# Side-chain swaps in a minibinder against a Pseudomonas DnaJ domain protein

Target, a DnaJ domain protein from Pseudomonas (possibly a single domain of it): MDPMGAPWSDKAGYVKDMPLLKDNGWSQITVDNSAGESAVYAKVTDAVGRRAFRHAFVPAGAVFSFAKMDPGLYLLKYKMLNTGCAFASGRILLEETPMGSQIKSSAYKLTLRKLQNRSVPFTRLKDDQF

Starting binder, 89 residues: GPYDERRARRVLAEAERALRRGRGLEEALERIEARAFDVQLAWYNRRRGARPVAVERSQFNDNDERELLERIVGQLRAVLADEAARRRR

Predicted complex (target, then binder):
């Protein structure tokens, strides 16, 4: 069941009736669960992990992008739905800078479970830290 | 809020001083980060209609306070340069 007590969707997407904030930019955070064995519930939070701005469901085998993110400093937290185990990324800096007539934006890709040591490392969370 | 160059320059100077000192970087980042992103968002709102070009970041570890402050300095310098160029027509 999702945080509102409804069944999880069968598709990757934002969780209904949860906040969708920090949505005036061009940056993104991609959660790559393509090699994952469990669906995850993913959050994008402030840099200290206290306030969640975005909430998404990412089924096993799927990839989901938190699009149109504002520049800022964030964490990604996720919970494995099969076990209830939760994890946090390190701090994610989303930058938007001038590039001629264009704007250079940030596209982070975080691969769950397979590239932890080669991308943003994840730390195990206690239940009350998610 | 509107873009304010004086605010941008003050935040930049504070970040540069912290990096030169080389200690207290966590505290400096805490003082600076929200203010730097407010500047960026205000500048960005003036650029509505510009086309974004994404830069992939997954190969970088941006957790180190020094590295984050260095990236913030780079961002503020780029914003200031862009604003100066736009004033010249």
């Amino acid at each position: 069941m999702d945080p509102m007590g409804a069944p999880w969707s069968d598709k990757a997407g934002y969780v209904k009736d949860m906040p969708l904030l920090k949505d005036n930019g061009w940056s993104q955070i991609t959660v790559d669960n393509s090699a994952g064995e469990s669906a995850v519930y993913a959050k994008v939070t402030d840099a200290v992990g206290r306030r969640a701005f975005r909430h998404a469901f990412v089924p096993a085998g799927a990839v989901f992008s938190f699009a149109k993110m504002d520049p800022g400093l964030y964490l990604l937290k996720y919970k494995m739905l099969n076990t209830g185990c939760a994890f946090a990324s390190g701090r994610i800096l989303l930058e938007e800078t001038p590039m001629g007539s264009q704007i250079k934006s940030s596209a982070y890709k975080l691969t769950l479970r397979k590239l932890q040591n080669r991308s943003v490392p994840f730390t195990r969370l206690k239940d009350d830290q998610f | 809020g509107p873009y304010d160059e004086r605010r941008a320059r003050r935040v930049l100077a504070e970040a540069e001083r912290a990096l030169r000192r080389g200690r207290g970087l966590e505290e400096a980042l805490e003082r600076i980060e929200a203010r730097a992103f407010d500047v960026q968002l205000a500048w960005y709102n003036r650029r509505r209609g510009a086309r974004p070009v994404a830069v992939e970041r997954s190969q970088f570890n941006d957790n180190d306070e020094r590295e984050l402050l260095e990236r913030i300095v780079g961002q503020l310098r780029a914003v200031l340069a862009d604003e100066a160029a736009r004033r010249r027509r």

The site centred on target strands running from about Arg91 to Tyr108, together with Pro71 to Leu73 and a loop bearing Trp26. The binder's strand 1 and the loop before it paired with the backbone of target Ile103, Ser105 and Ala107. Binder helix 2 lay across target Pro71, Leu73 and Ile103, while helix 3 ran from target Arg91 past Leu93 and Glu95 to Pro98.

All structures and binding outcomes here were predictions from modelled interfaces, not measurements. Each candidate carried one or two swaps in the binder and was compared with the baseline, the best design up to that point.

## Candidate 1: p.Asn45Arg + p.Glu65Pro

Binder Asn45, in helix 2, had no persistent contact with the target. Glu65, in helix 3, formed a salt bridge with target Arg91.

By the model, this candidate was far more likely to bind, and both swaps entered the baseline. Arg45 had no stable partner either, and Pro65 only grazed target Arg91, so the contacts did not explain the gain. Proline may have steadied the beginning of helix 3, but neither swap was tested alone.

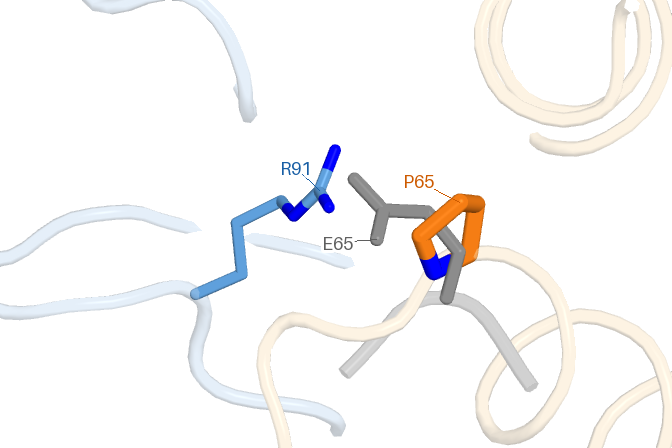
The p.Glu65Pro swap beside target Arg91, with the old side chain in gray, the new one in orange and the target in blue. In every panel, a dashed line is a polar contact in that particular model; a bond that most other predictions lack is treated as absent in the text.

## Candidate 2: p.Pro52Ala + p.Asn63Glu

Binder Pro52, in strand 1, rested on target Trp26. The binder's loop residue Asn63 lay against target Gly90 and hydrogen-bonded with target Arg91 through both backbone and side chain.

The pair was predicted to be deleterious and was dropped. Ala52 still met target Trp26, but Glu63 kept only its backbone bond to target Arg91, and binder Trp43 lost touch with target Thr97. Losing either proline's rigidity or asparagine's short polar reach could have been responsible.

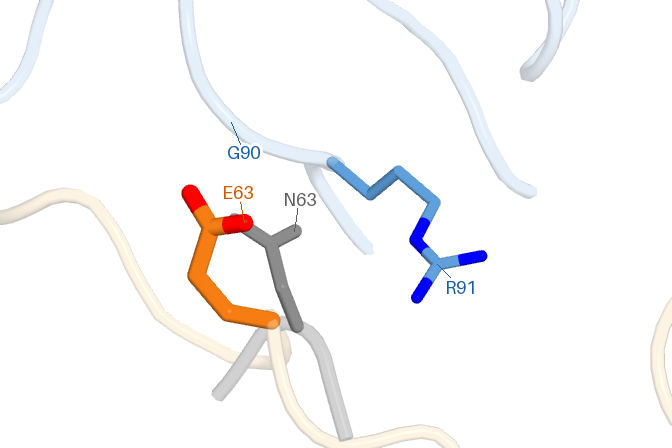
The p.Asn63Glu swap with target Gly90 and Arg91.

## Candidate 3: p.Glu33Arg + p.Arg71Thr

Binder Glu33, in helix 2, brushed target Leu73. Arg71, in helix 3, lay along target Leu93 and Glu95 and formed a salt bridge with the latter.

This candidate underperformed by a wide margin in silico, and the baseline stood. The binder could not be placed reliably, leaving its new contacts unknown. Threonine lacks the length and charge to pair with target Glu95, a plausible cause, although Arg33 may also have contributed.

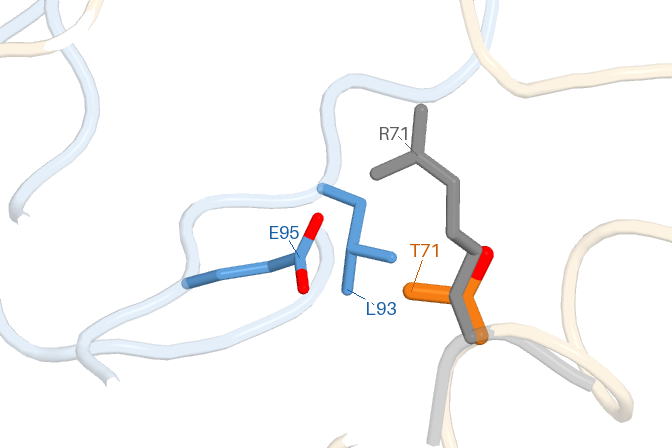
The p.Arg71Thr swap with target Leu93 and Glu95.

## Candidate 4: p.Leu68Glu

Binder Leu68, in helix 3, nestled among target Leu73, Arg91 and Leu93.

With glutamate there, the design was much less likely to bind, by the model, and was set aside. No dependable arrangement of the complex emerged. Burying a charge beside the target's leucines was probably costly, even with an arginine nearby.

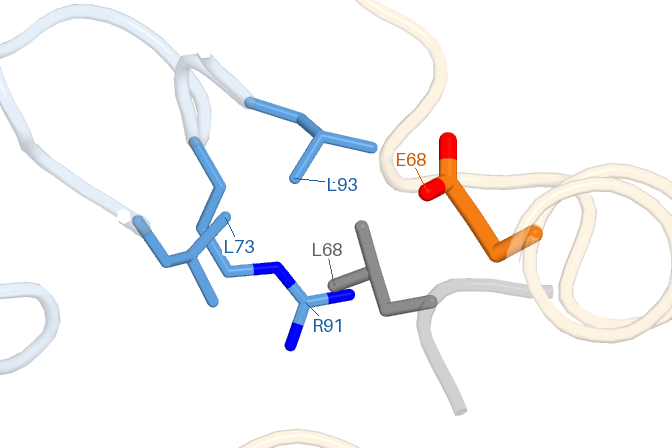
The p.Leu68Glu swap among target Leu73, Arg91 and Leu93.

## Candidate 5: p.Leu68Trp

Tryptophan replaced the same binder leucine, which touched target Leu73, Arg91 and Leu93.

The swap was predicted to be strongly deleterious, so Leu68 stayed. Again the binder's placement was uncertain. Since both a charged residue and a large aromatic one fared poorly, this spot probably selected for size and shape as well as hydrophobicity.

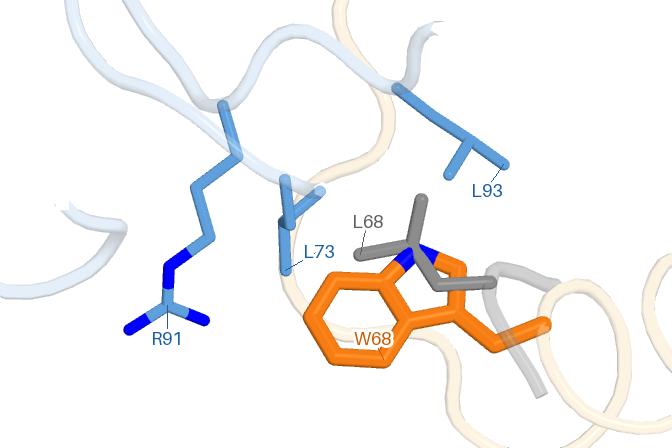
The p.Leu68Trp swap among target Leu73, Arg91 and Leu93.

## Candidate 6: p.Tyr44Ala

Binder Tyr44, in helix 2, pressed against target Gly25, Trp26 and Ile103 and hydrogen-bonded to that tryptophan.

In silico, the alanine variant far outperformed the baseline and replaced it. Ala44 only skimmed target Glu96 and Ile103. However, binder Leu41 now reached target Pro71, and binder Arg48 bonded to the backbone of target Asn24, while binder Arg47 lost its bond to target Gly100. The ring may have kept helix 2 from settling, a reminder that a residue with good-looking contacts can still be in the way.

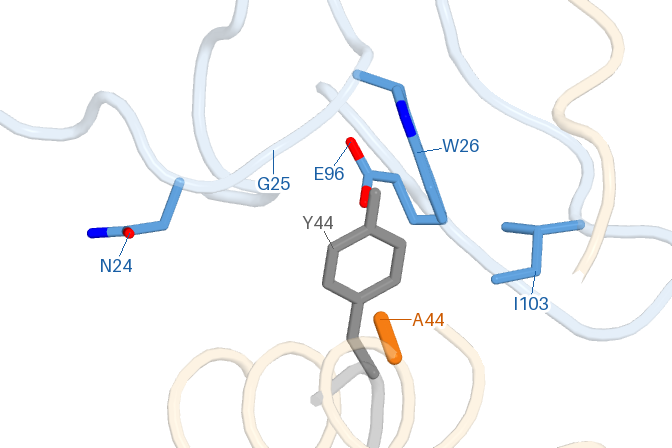
The p.Tyr44Ala swap with target Asn24, Gly25, Trp26, Glu96 and Ile103.

## Candidate 7: p.Arg51Ile + p.Arg57Tyr

The binder's loop residue Arg51 shared a backbone hydrogen bond with target Ile103. Arg57, in strand 1, formed a salt bridge with target Glu95, leaned on target Tyr108 and paired with the backbone of target Ala107 and Lys109.

Together the swaps were predicted to be neutral, and neither was kept. Ile51 made only glancing contact with target Gln102 and Ile103, and binder Arg48 released target Asn24. Tyr57 retained the backbone pairing and lay against target Ser106 and Tyr108, which perhaps offset the missing salt bridge.

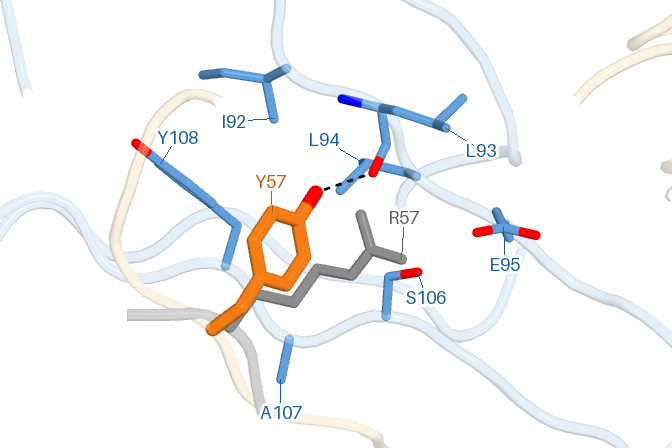
The p.Arg57Tyr swap with target residues including Glu95, Ser106, Ala107 and Tyr108.

## Candidate 8: p.Gln59Pro

Binder Gln59, in the loop after strand 1, lightly touched target Tyr108.

The model found binding about as likely as before, and the baseline was retained. Pro59 made the same faint contact. Binder Arg57 gained contact with target Ser106 but lost its bond to target Lys109, while binder Arg48 and Leu68 parted from target Asn24 and Leu93, respectively. These shifts apparently had little net effect.

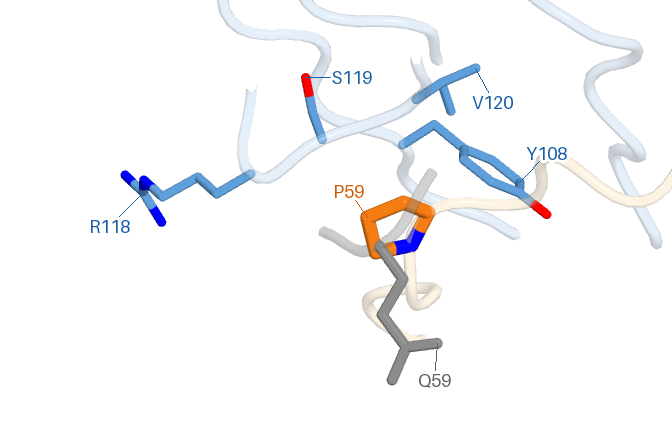
The p.Gln59Pro swap with target Tyr108, Arg118, Ser119 and Val120.

## Candidate 9: p.Phe60Gly

Phe60, in the same binder loop, sat against target Val120.

Removing the side chain made no appreciable difference in silico, and the swap was not adopted. Gly60 was only marginally in contact with target Tyr108. The ring's contact at the rim of the site had probably contributed little.

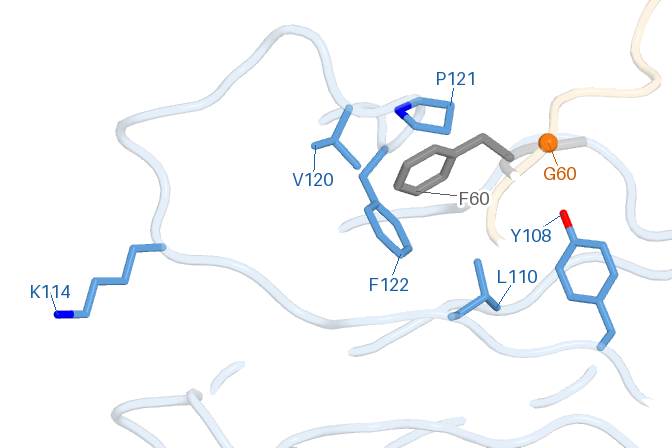
The p.Phe60Gly swap with target residues including Tyr108, Val120 and Pro121.

## Candidate 10: p.Val55Asp

Binder Val55, in strand 1, lay against target Lys104 and paired with the backbone of target Ser105 and Ala107.

The prediction was neutral, so valine remained. Asp55 preserved these contacts. Binder Arg57 lost its hold on target Ala107, Tyr108 and Lys109, while binder Gln59 settled onto that tyrosine. Aspartate generally suits strands poorly, but the target's neighbouring lysine may have made its charge acceptable.

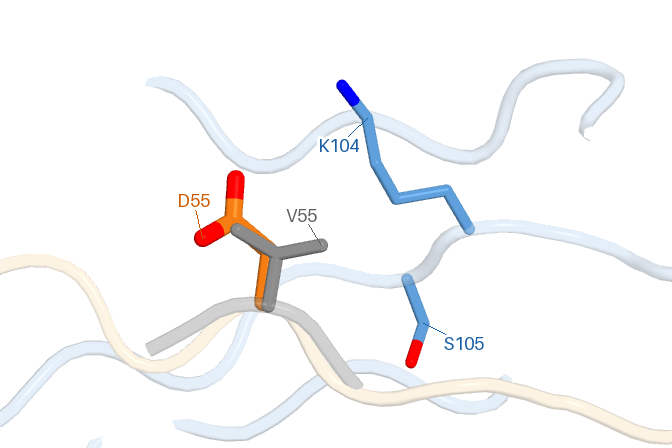
The p.Val55Asp swap with target Lys104 and Ser105.

## Candidate 11: p.Gln40Ile

Binder Gln40, in helix 2, touched target Pro71 and Glu96 and hydrogen-bonded to the latter's backbone.

Isoleucine was predicted to be beneficial and joined the baseline. Ile40 contacted only target Pro71. Binder Arg47 regained its bond to target Gly100, binder Ala50 met target Gln102, and binder Gln75 moved its hydrogen bond from target Glu95 to the backbone of target Glu96. A nonpolar side chain likely suited the proline ring better, with Gln75 satisfying the backbone that Gln40 had left.

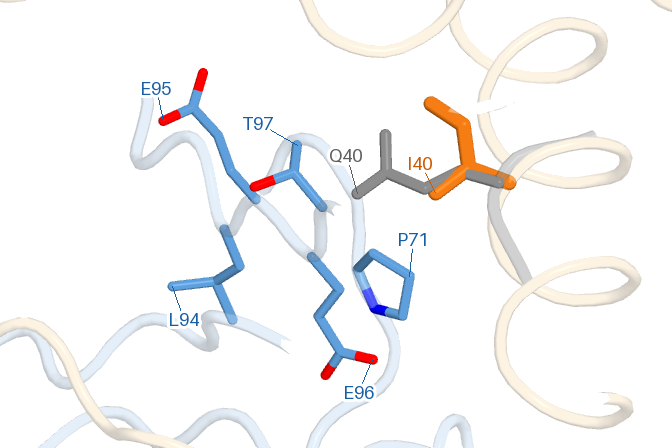
The p.Gln40Ile swap with target Pro71 and Leu94 to Thr97.

## Candidate 12: p.Gln59Asn

In the updated baseline, binder Gln59 shared a backbone hydrogen bond with target Lys109 and rested on target Leu110 and Pro121.

The shorter amide performed on a par with the baseline in silico and was not carried forward. Asn59 traded those contacts for one with target Tyr108, suggesting that the loop had several comparable ways to lie.

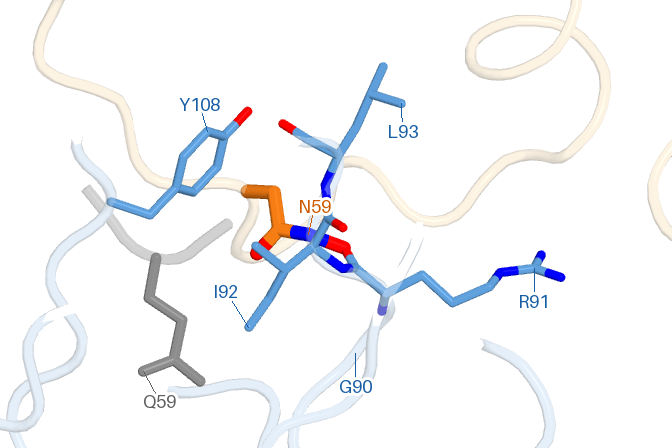
The p.Gln59Asn swap, with the old binder overlaid on the new pose, near target Gly90 to Leu93 and Tyr108.

## Candidate 13: p.Ala44Thr

Binder Ala44 was just within reach of target Trp26, Glu96 and Ile103.

By the model, threonine left the design about equally likely to bind, and alanine stayed. Thr44 hydrogen-bonded to target Glu96, perhaps gaining little over bonds to water. The result fitted the idea that small size mattered more here than hydrogen bonding.

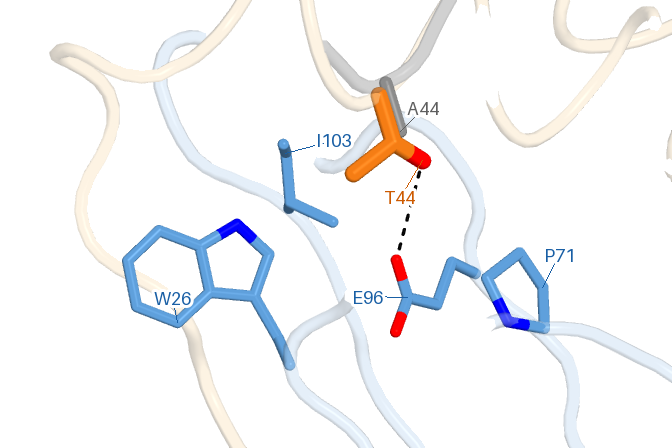
The p.Ala44Thr swap with target Trp26, Pro71, Glu96 and Ile103.

## Candidate 14: p.Glu33Val + p.Glu56Leu

Binder Glu33 now lay against target Leu73, while Glu56, in strand 1, grazed target Ala107.

This pair was predicted to be neutral and was left out. Val33 and Leu56 reproduced the old contacts. Neither position seemed to need its negative charge or to profit from a nonpolar replacement, though they were tested only together.

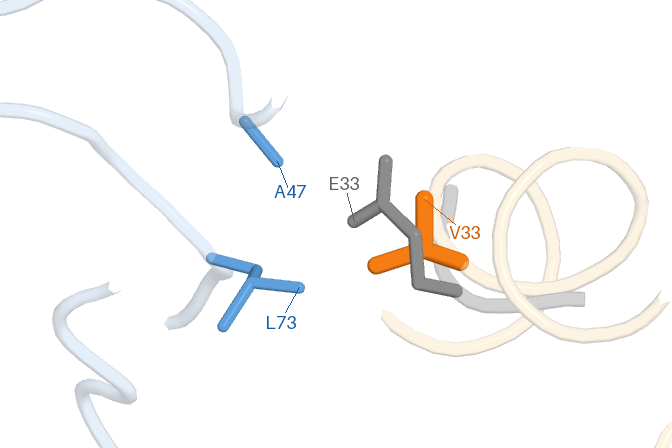
The p.Glu33Val swap with target Ala47 and Leu73.

## Candidate 15: p.Gln59Pro

Proline was tried at binder position 59 again, this time with Gln59 engaging target Lys109, Leu110 and Pro121.

The candidate roughly matched the baseline in silico and did not replace it. Pro59 rested on target Tyr108 instead, and binder Arg57 lost its backbone bond to target Lys109. Pairing at this end of the strand appeared dispensable.

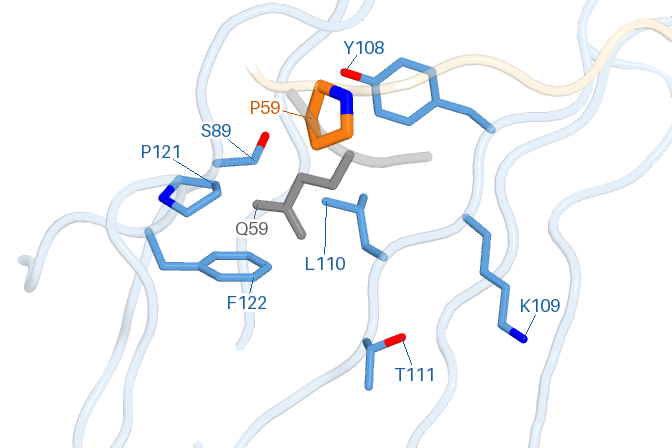
The p.Gln59Pro swap with target residues including Tyr108, Lys109, Leu110 and Pro121.

## Candidate 16: p.Val53Ile

Binder Val53, in strand 1, touched target Met99 and Gln102 and paired with the backbone of target Ile103 and Ser105.

Predicted binding was essentially unchanged, and valine was kept. Ile53 made the same contacts, so its extra carbon apparently found room but nothing more to grip.

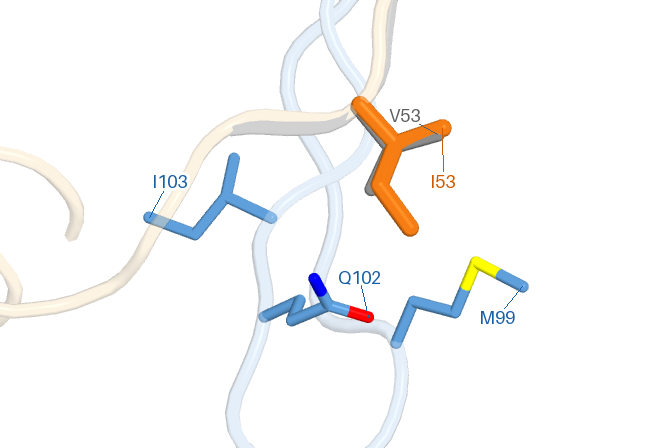
The p.Val53Ile swap with target Met99, Gln102 and Ile103.

## Final design: p.Gln40Ile + p.Tyr44Ala + p.Asn45Arg + p.Glu65Pro

The best design was candidate 11, which also carried the swaps from candidates 1 and 6. By the model, it was far more likely to bind than the starting binder.

Final sequence: GPYDERRARRVLAEAERALRRGRGLEEALERIEARAFDVILAWARRRRGARPVAVERSQFNDNDPRELLERIVGQLRAVLADEAARRRR

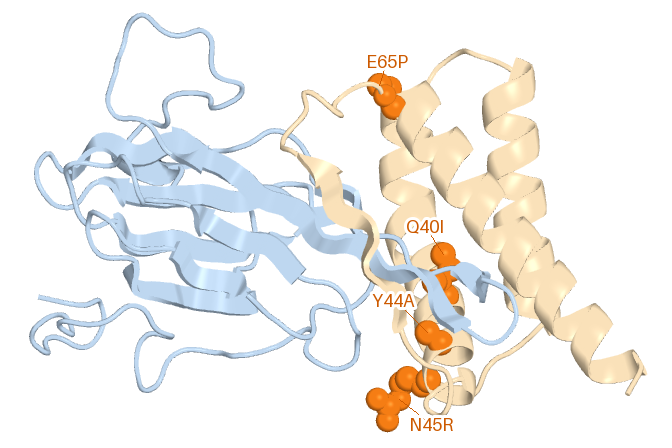
The whole final complex, with the target in pale blue, the binder in pale orange and the side chains that differ from the start as orange spheres.

## What the predictions favored

The predictions favored a medium-sized aliphatic residue at binder position 68, against target Leu73, Arg91 and Leu93, where leucine far outperformed glutamate and tryptophan. A long, positive side chain at binder position 71, facing target Glu95, also appeared important, although that evidence came from a double swap. Arg45 with Pro65, and Pro52 with Asn63, were likewise supported only as pairs in the binder.

On binder helix 2, the model preferred nonpolar isoleucine at position 40, against target Pro71, and a small residue such as alanine or threonine at position 44. Binder Phe37 and Trp43 provided aromatic contacts around target Pro71 and Pro98, respectively, but were never varied.

Binder positions 53, 55 and 57 paired with the target's backbone and tolerated the side chains tried, as did loop positions 59 and 60, with no predicted gain. Overall, the predictions favored keeping that strand pairing and the helix 3 contacts, while avoiding negative charge or bulk at binder position 68, a large ring at 44 and, more tentatively, the loss of arginine at 71.